Student: How does a minibinder cover a site where greasy side chains lie right beside a row of carboxylates? The target is a bacterial TerB family tellurite resistance protein: MKKSNKSIAGYHLLMLLSSVDGEFSPEEGLKFQEFLADEFPFKIDLDDELDIIATLHPEDWKNHFEFHAQCFYDDSTEDERKSFLEFAKSLIKADEAVTDKEHDYYTMLKKMWKMN

The starting binder is: PVSLERARRIARRGERNPAAMAVGIFDLARDAGFDKDAVRRRYRRASRRKELTPPEFVAAVLGIPGLARLLN

Predicted starting complex, target first:
């Protein structure tokens, strides 16, 4: 897999968290638009990233997630990781409930980043 | 103007991953200079319509009448 910087890695992590249970609420979509505006203020071609994510086999999601979690860790500060975790939590809670799969991936992220 | 090829690419994502489709629409709308608040309102409205196909959903969020027929 191609190494990614903090912004691209964050994009993959949030997309996988939003996709893991097959549901994507209007509230999640609107919060994701906030992320895009903050992280990608200039045009960047994300269509290839979205195609990768859209065709990713469920068996590969864990390895894909772990890869980008490491990429994000390698290119971020502790404060940036804390901010990302708060946003990720707000994203998966946007439609009231966190699924078991969302919780498992969020917990994995905290563990990989050694945060609570 | 909106690239039909890009819009078709986005709609195809919706067959397996609605999140990837929705995010693609937001990217396309931003790149094409759409009014952010108008796109957000149309996205919220379109999301209530469970009967929409991916091409219809893309067209609804972008607010372009007749686009869905071109994306099939």
């Amino acid at each position: 897999m191609k190494k990614s910087n903090k912004s691209i890695a964050g994009y993959h992590l949030l997309m996988l968290l939003s996709s893991v249970d097959g549901e994507f609420s209007p509230e999640e979509g609107l919060k994701f638009q906030e992320f895009l505006a903050d992280e990608f203020p200039f045009k960047i071609d994300l269509d290839d990233e979205l195609d990768i994510i859209a065709t990713l086999h469920p068996e590969d999601w864990k390895n894909h997630f772990e890869f980008h979690a490491q990429c994000f860790y390698d290119d971020s500060t502790e404060d940036e990781r804390k901010s990302f975790l708060e946003f990720a939590k707000s994203l998966i809670k946007a439609d009231e409930a966190v699924t078991d799969k969302e919780h498992d991936y969020y917990t994995m992220l905290k563990k990989m980043w050694k945060m609570n | 103007p909106v690239s039909l090829e890009r819009a078709r690419r986005i709609a195809r994502r919706g067959e397996r991953n609605p999140a990837a489709m929705a995010v693609g629409i937001f990217d396309l709308a931003r790149d094409a200079g759409f009014d952010k608040d108008a796109v957000r309102r149309r996205y919220r409205r379109a999301s209530r319509r469970k009967e929409l196909t991916p091409p219809e959903f893309v067209a609804a969020v972008l607010g372009i009448p007749g686009l869905a027929r071109l994306l099939n």

Tutor: It must bury nonpolar surface without stranding charges. Binder helix 1 faces the target's Asp47, Asp48 and Asp51, helix 2 covers its Met15, Phe24, Phe32 and Leu50, and helix 3 meets its Pro26 and Leu30. All structures and binding changes here are computed predictions, not observations.

Student: What does R13W do in helix 1?

Tutor: It ranks about the same and is not kept. Arginine's salt bridges to target Asp47 and Asp51 go, but tryptophan lies against both, plus Leu50 and Ala54, and hydrogen-bonds to Asp51. Ring contact may offset the lost charge.

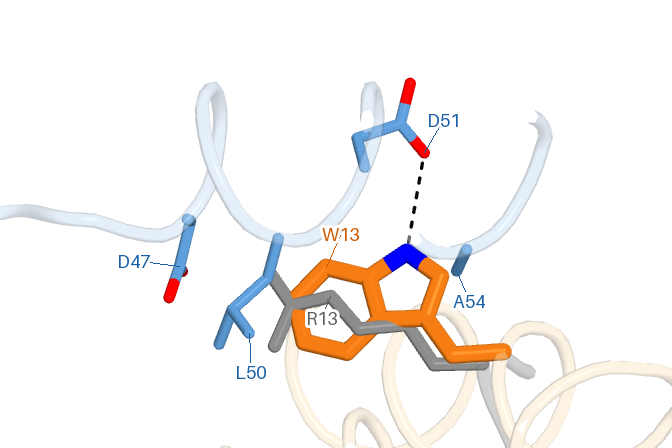
R13W beside target Asp47, Leu50, Asp51 and Ala54, with the old side chain gray, the new orange and target residues blue. In every panel, a dashed line is a polar contact in that particular model; only those that persist from model to model count as bonds in the text.

Student: And R9H, R44N and S47Y together?

Tutor: That variant ranks worse, with no reliable placement on the target. In the parent, Arg9 pairs with the target's aspartates, while in helix 3 Ser47 touches target Pro26 and Arg44 is peripheral. Mostly neutral histidine may replace arginine poorly, but no substitution is isolated.

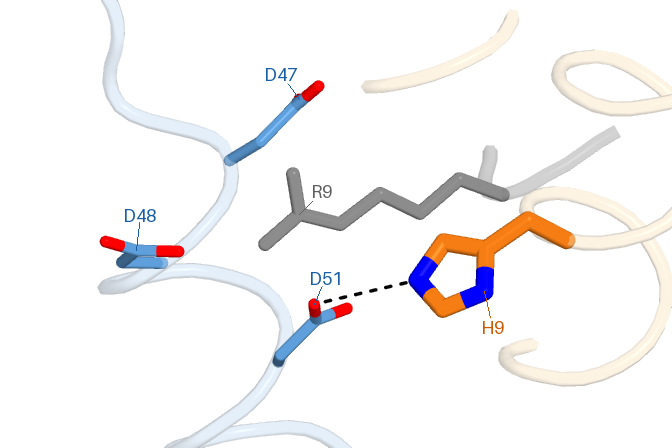
R9H with target Asp47, Asp48 and Asp51.

Student: What about V23M in helix 2?

Tutor: It ranks better and becomes the parent. Methionine keeps valine's contacts with target Met15, Phe32 and Leu50, trading Tyr11 for Phe24 and Gly29. Its longer, flexible chain probably fills this hydrophobic patch more fully.

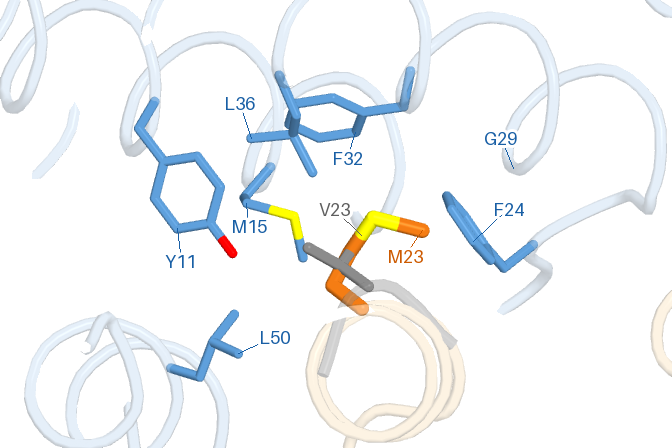
V23M among target Tyr11, Met15, Phe24, Gly29, Phe32 and Leu50.

Student: A20G, in the same helix?

Tutor: Far worse, and the complex cannot be modelled confidently. The binder's Ala20 rests against target Ala54. Glycine removes that methyl group and may also loosen the helix.

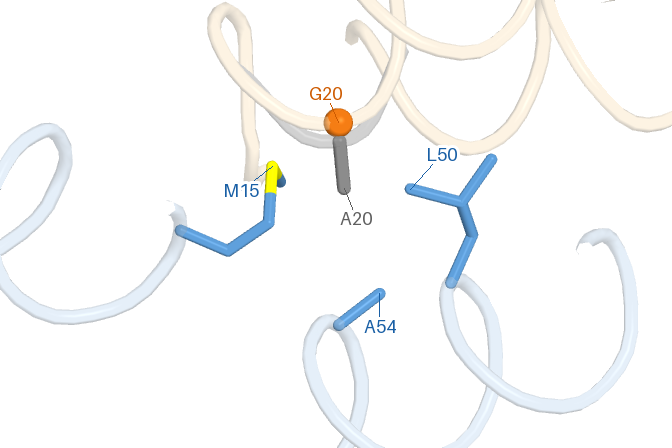
A20G near target Met15, Leu50 and Ala54.

Student: How do R9A, R13P and D27F fare?

Tutor: They rank far worse, leaving the binding mode uncertain. Both arginines facing the target's aspartates disappear, proline may disrupt helix 1, and a bulky ring replaces helix 2's Asp27, which only grazed the target. Any could contribute.

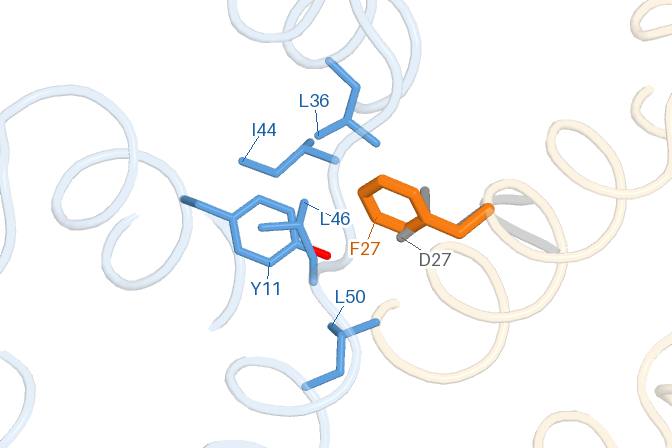
D27F laid onto the parent's pose, near target Tyr11, Leu36, Leu46 and Leu50.

Student: R9Q, A19L and D27T?

Tutor: This combination ranks worse. Leu19 in helix 2 reaches beyond target Phe24 to Met15, Ser18 and Phe32, but binder Met23 loses Phe24. Gln9 offers target Asp51 a hydrogen bond in place of the salt bridges, and Thr27 makes no lasting contact. The lost charge pairing may outweigh the new packing.

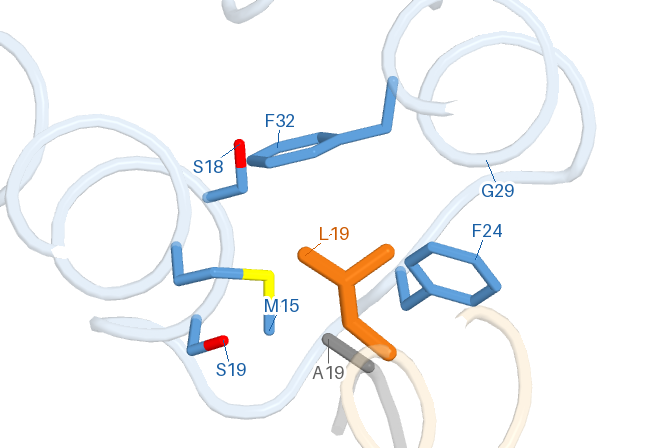
A19L with target Met15, Ser18, Phe24 and Phe32.

Student: What happens with R6P, R13Y and D27P?

Tutor: The ranking is far worse, and no dependable pose emerges. Arg6 and Arg13, both salt-bridged to target Asp47, are gone. Prolines, lacking a backbone NH, could also distort helices 1 and 2.

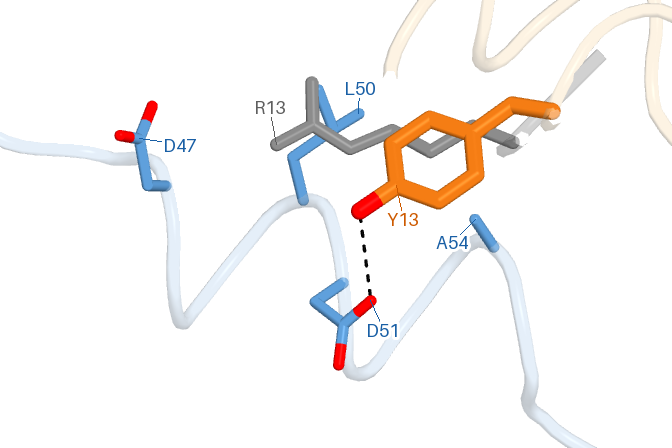
R13Y with target Asp47, Leu50, Asp51 and Ala54.

Student: R9L with P18L?

Tutor: The pair ranks far worse. Leu9 merely brushes target Asp51, while Leu18 in helix 2 skims target Gly22 and Phe24. Salt bridges seem to be surrendered for little return.

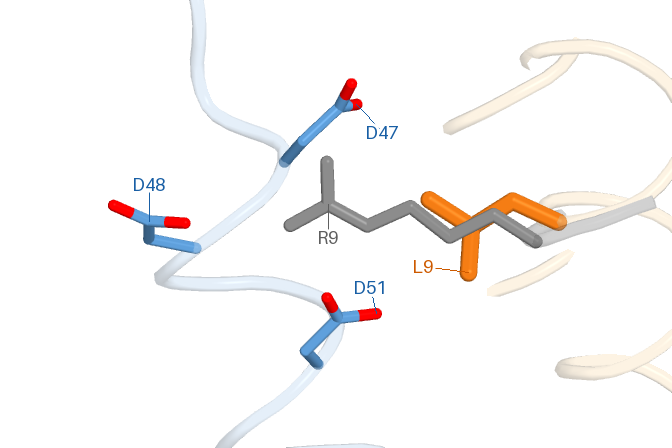
R9L facing target Asp47, Asp48 and Asp51.

Student: D31W, further along helix 2?

Tutor: It also ranks far worse. Tryptophan leans on target Lys43, which aspartate scarcely reached, but contacts shift elsewhere. Binder Arg6 swaps target Asp47 for Asp45, Arg9 loses its bridge to Asp48, and binder Asp27 nears Asp45, a like charge. The ring may push the interface out of register.

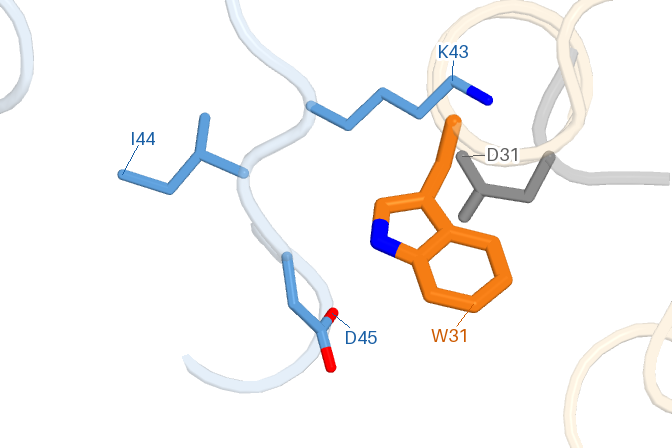
D31W beside target Lys43, Ile44 and Asp45.

Student: R16V and A20V?

Tutor: Far worse than the parent. Val20 adds target Met15, Leu50 and Ile53 to Ala54, and Val16, like the arginine, has little contact. However, binder Arg6 and Arg9 lose their bridges to Asp47 and Asp48, respectively. Perhaps branched Val20 wedges the helices apart, though it is not tested alone.

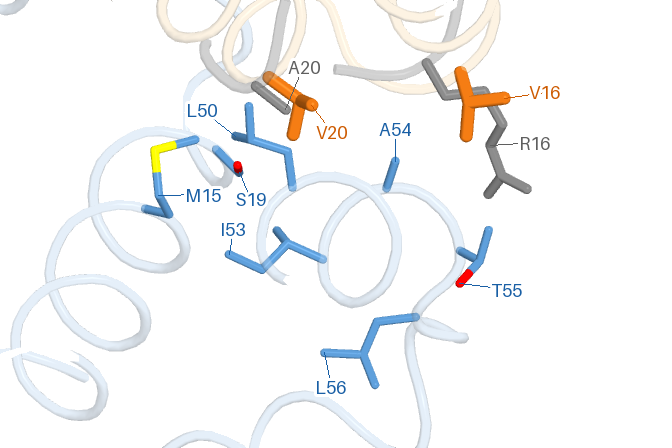
R16V and A20V near target Met15, Leu50, Ile53, Ala54 and Thr55.

Student: Does F26Y in helix 2 matter?

Tutor: The ranking barely moves, so the parent stays. The ring shifts from target Gln33 to Gly29, and binder Asp31 gains a salt bridge to Lys43, while binder Ser47 loses Pro26. These exchanges apparently cancel.

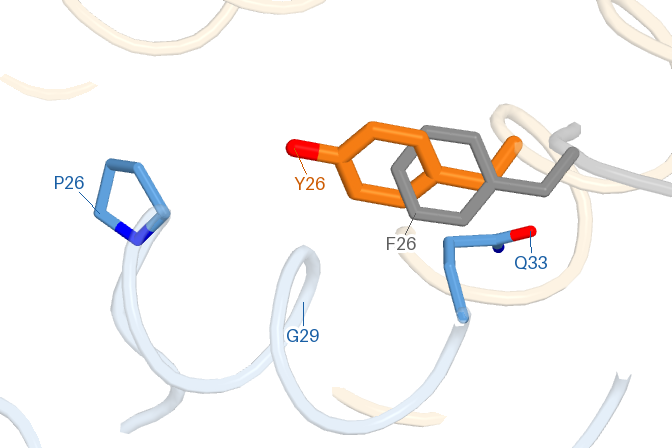
F26Y with target Pro26, Gly29 and Gln33.

Student: R9L, R13Y and D27N?

Tutor: Together they rank worse. Tyr13 covers target Leu50 and Ala54 and hydrogen-bonds to Asp51, but Leu9 and Asn27 make only glancing contact. Losing both arginines probably leaves the acidic patch poorly matched.

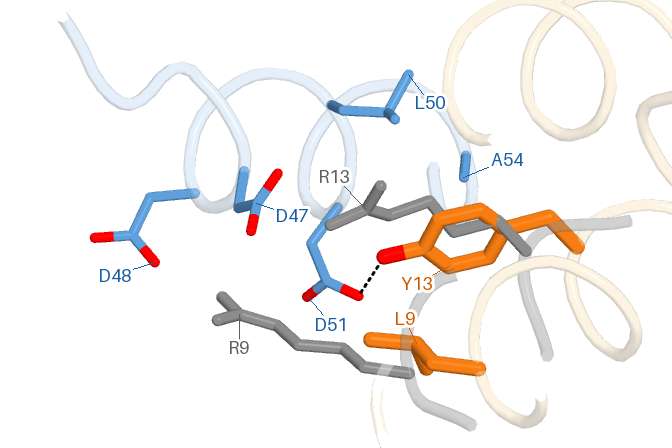
R9L and R13Y with target Asp47, Asp48, Leu50, Asp51 and Ala54.

Student: A22Y in helix 2?

Tutor: It ranks level with the parent and is dropped. Tyrosine touches target Phe24 just as alanine did. Binder Arg40 gains a salt bridge to Glu34, without evident benefit.

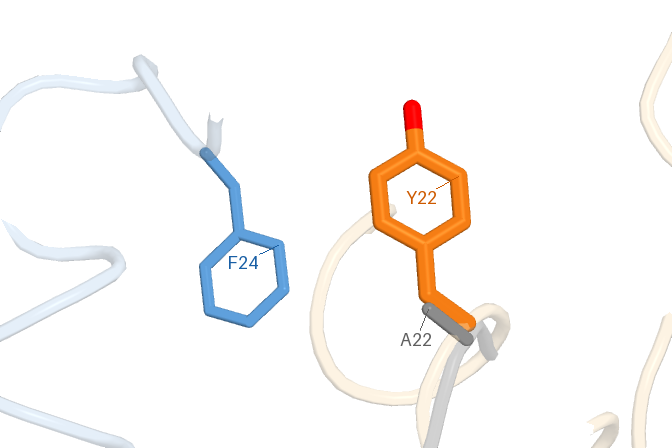
A22Y beside target Phe24.

Student: What about R13W with F26L?

Tutor: This ranks better, and both carry forward. Trp13 again spans target Asp47, Leu50, Asp51 and Ala54, although binder Arg9 loses its bridge to Asp47. Leu26 meets target Gly29 and hydrogen-bonds to Gln33 through the backbone. R13W made little difference on the starting design, so leucine or the combination may be responsible.

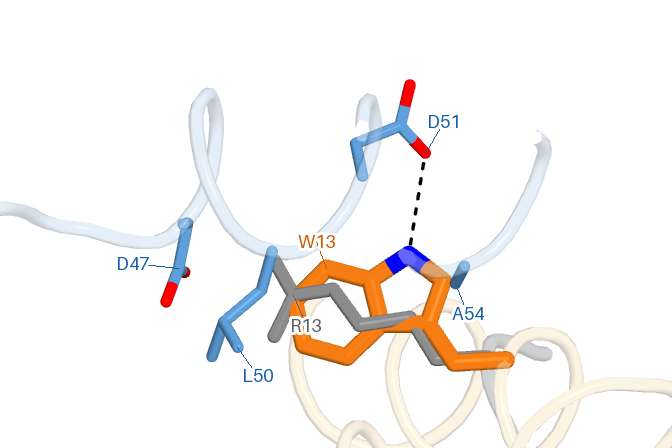
R13W against target Asp47, Leu50, Asp51 and Ala54.

Student: W13Y, M23A and D31E?

Tutor: That set ranks far worse. Ala23 keeps target Met15 and Phe32 but loses Phe24, Gly29 and Leu50, presumably leaving a gap. Tyr13 gives up target Asp47, and Glu31 exchanges the Lys43 salt bridge for a likely repulsive approach to Asp45. Their shares cannot be separated.

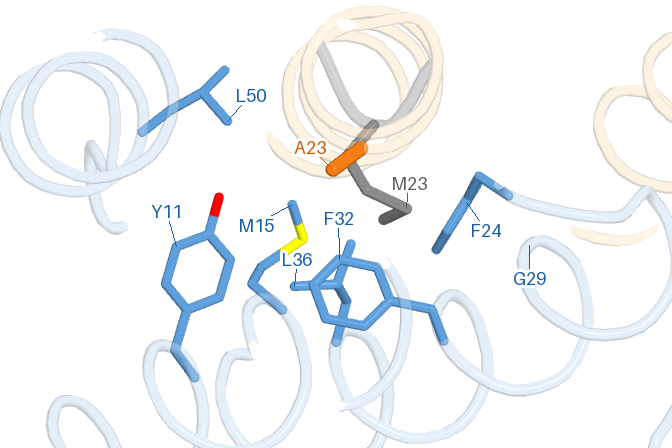
M23A among target Met15, Phe24, Gly29, Phe32 and Leu50.

Student: W13K with R30Q?

Tutor: Again the variant ranks far worse. Lys13 bridges to target Asp47 and Asp51, and Gln30 in helix 2 hydrogen-bonds to Gln33, which arginine only skimmed. Binder Arg6 loses Asp47, while Arg9 trades Asp48 for it. These contacts do not readily explain so large a drop.

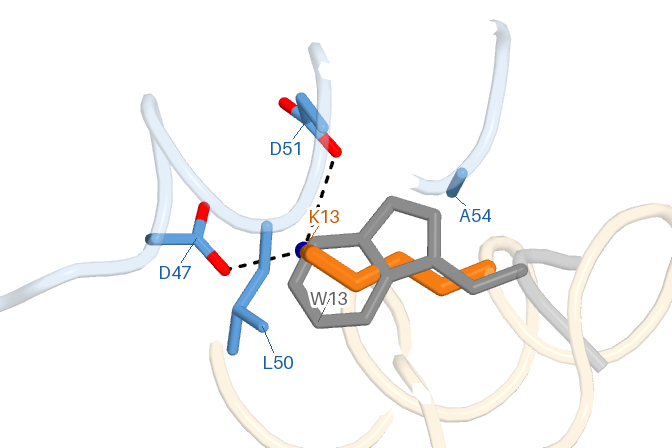
W13K with target Asp47, Leu50, Asp51 and Ala54.

Student: And P18H, P55Q and A60E?

Tutor: They rank better and are kept. His18 settles against target Phe24, where proline had no steady contact, plausibly a favorable meeting of rings. Gln55 and Glu60 in helix 4 do not engage the target but might affect the binder's fold, so histidine cannot take sole credit.

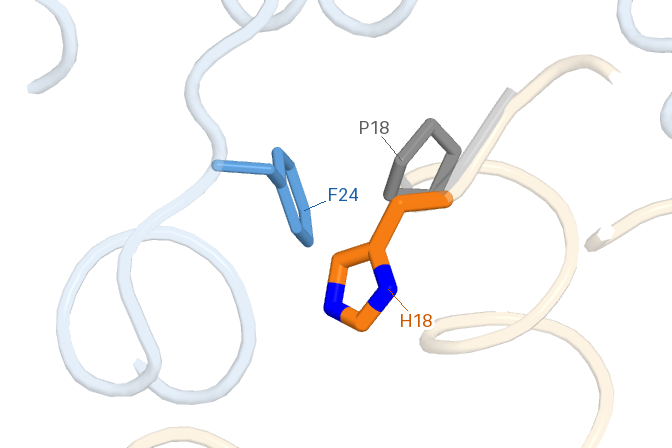
P18H beside target Phe24.

Student: Which design comes out best overall?

Tutor: This one, carrying R13W, P18H, V23M, F26L, P55Q and A60E. It ranks far better than the start, with a confidently predicted interface: PVSLERARRIARWGERNHAAMAMGILDLARDAGFDKDAVRRRYRRASRRKELTPQEFVAEVLGIPGLARLLN

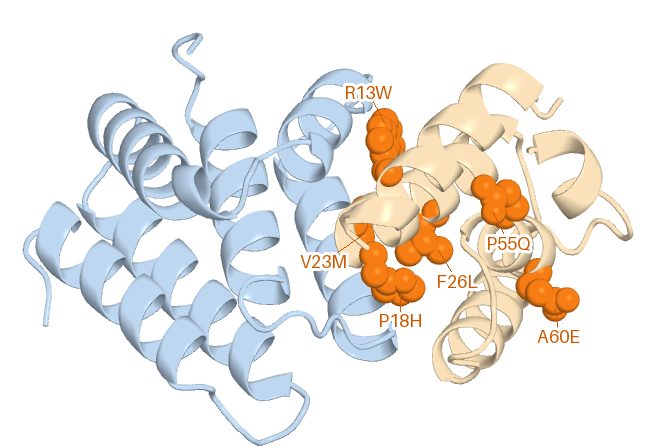
The final complex, target pale blue and binder pale orange, with side chains that differ from the start as orange spheres.

Student: So what does this target want from a binder?

Tutor: The predictions favor a long, flexible hydrophobic side chain at binder position 23, among target Met15, Phe24, Phe32 and Leu50, and a small alanine at 20 against Ala54. They favor arginines at 6 and 9 for the aspartates, though that evidence comes from combined substitutions. Position 13 accepts arginine or tryptophan, and the best design joins Trp13 with Leu26, His18 beside target Phe24, and Asp31 opposite Lys43.

They disfavor glycine at 20 and tryptophan at 31. Less certainly, they warn against valine at 20, shrinking 23, neutralizing 9, adding prolines within the contacting helices and bringing acidic groups near target Asp45.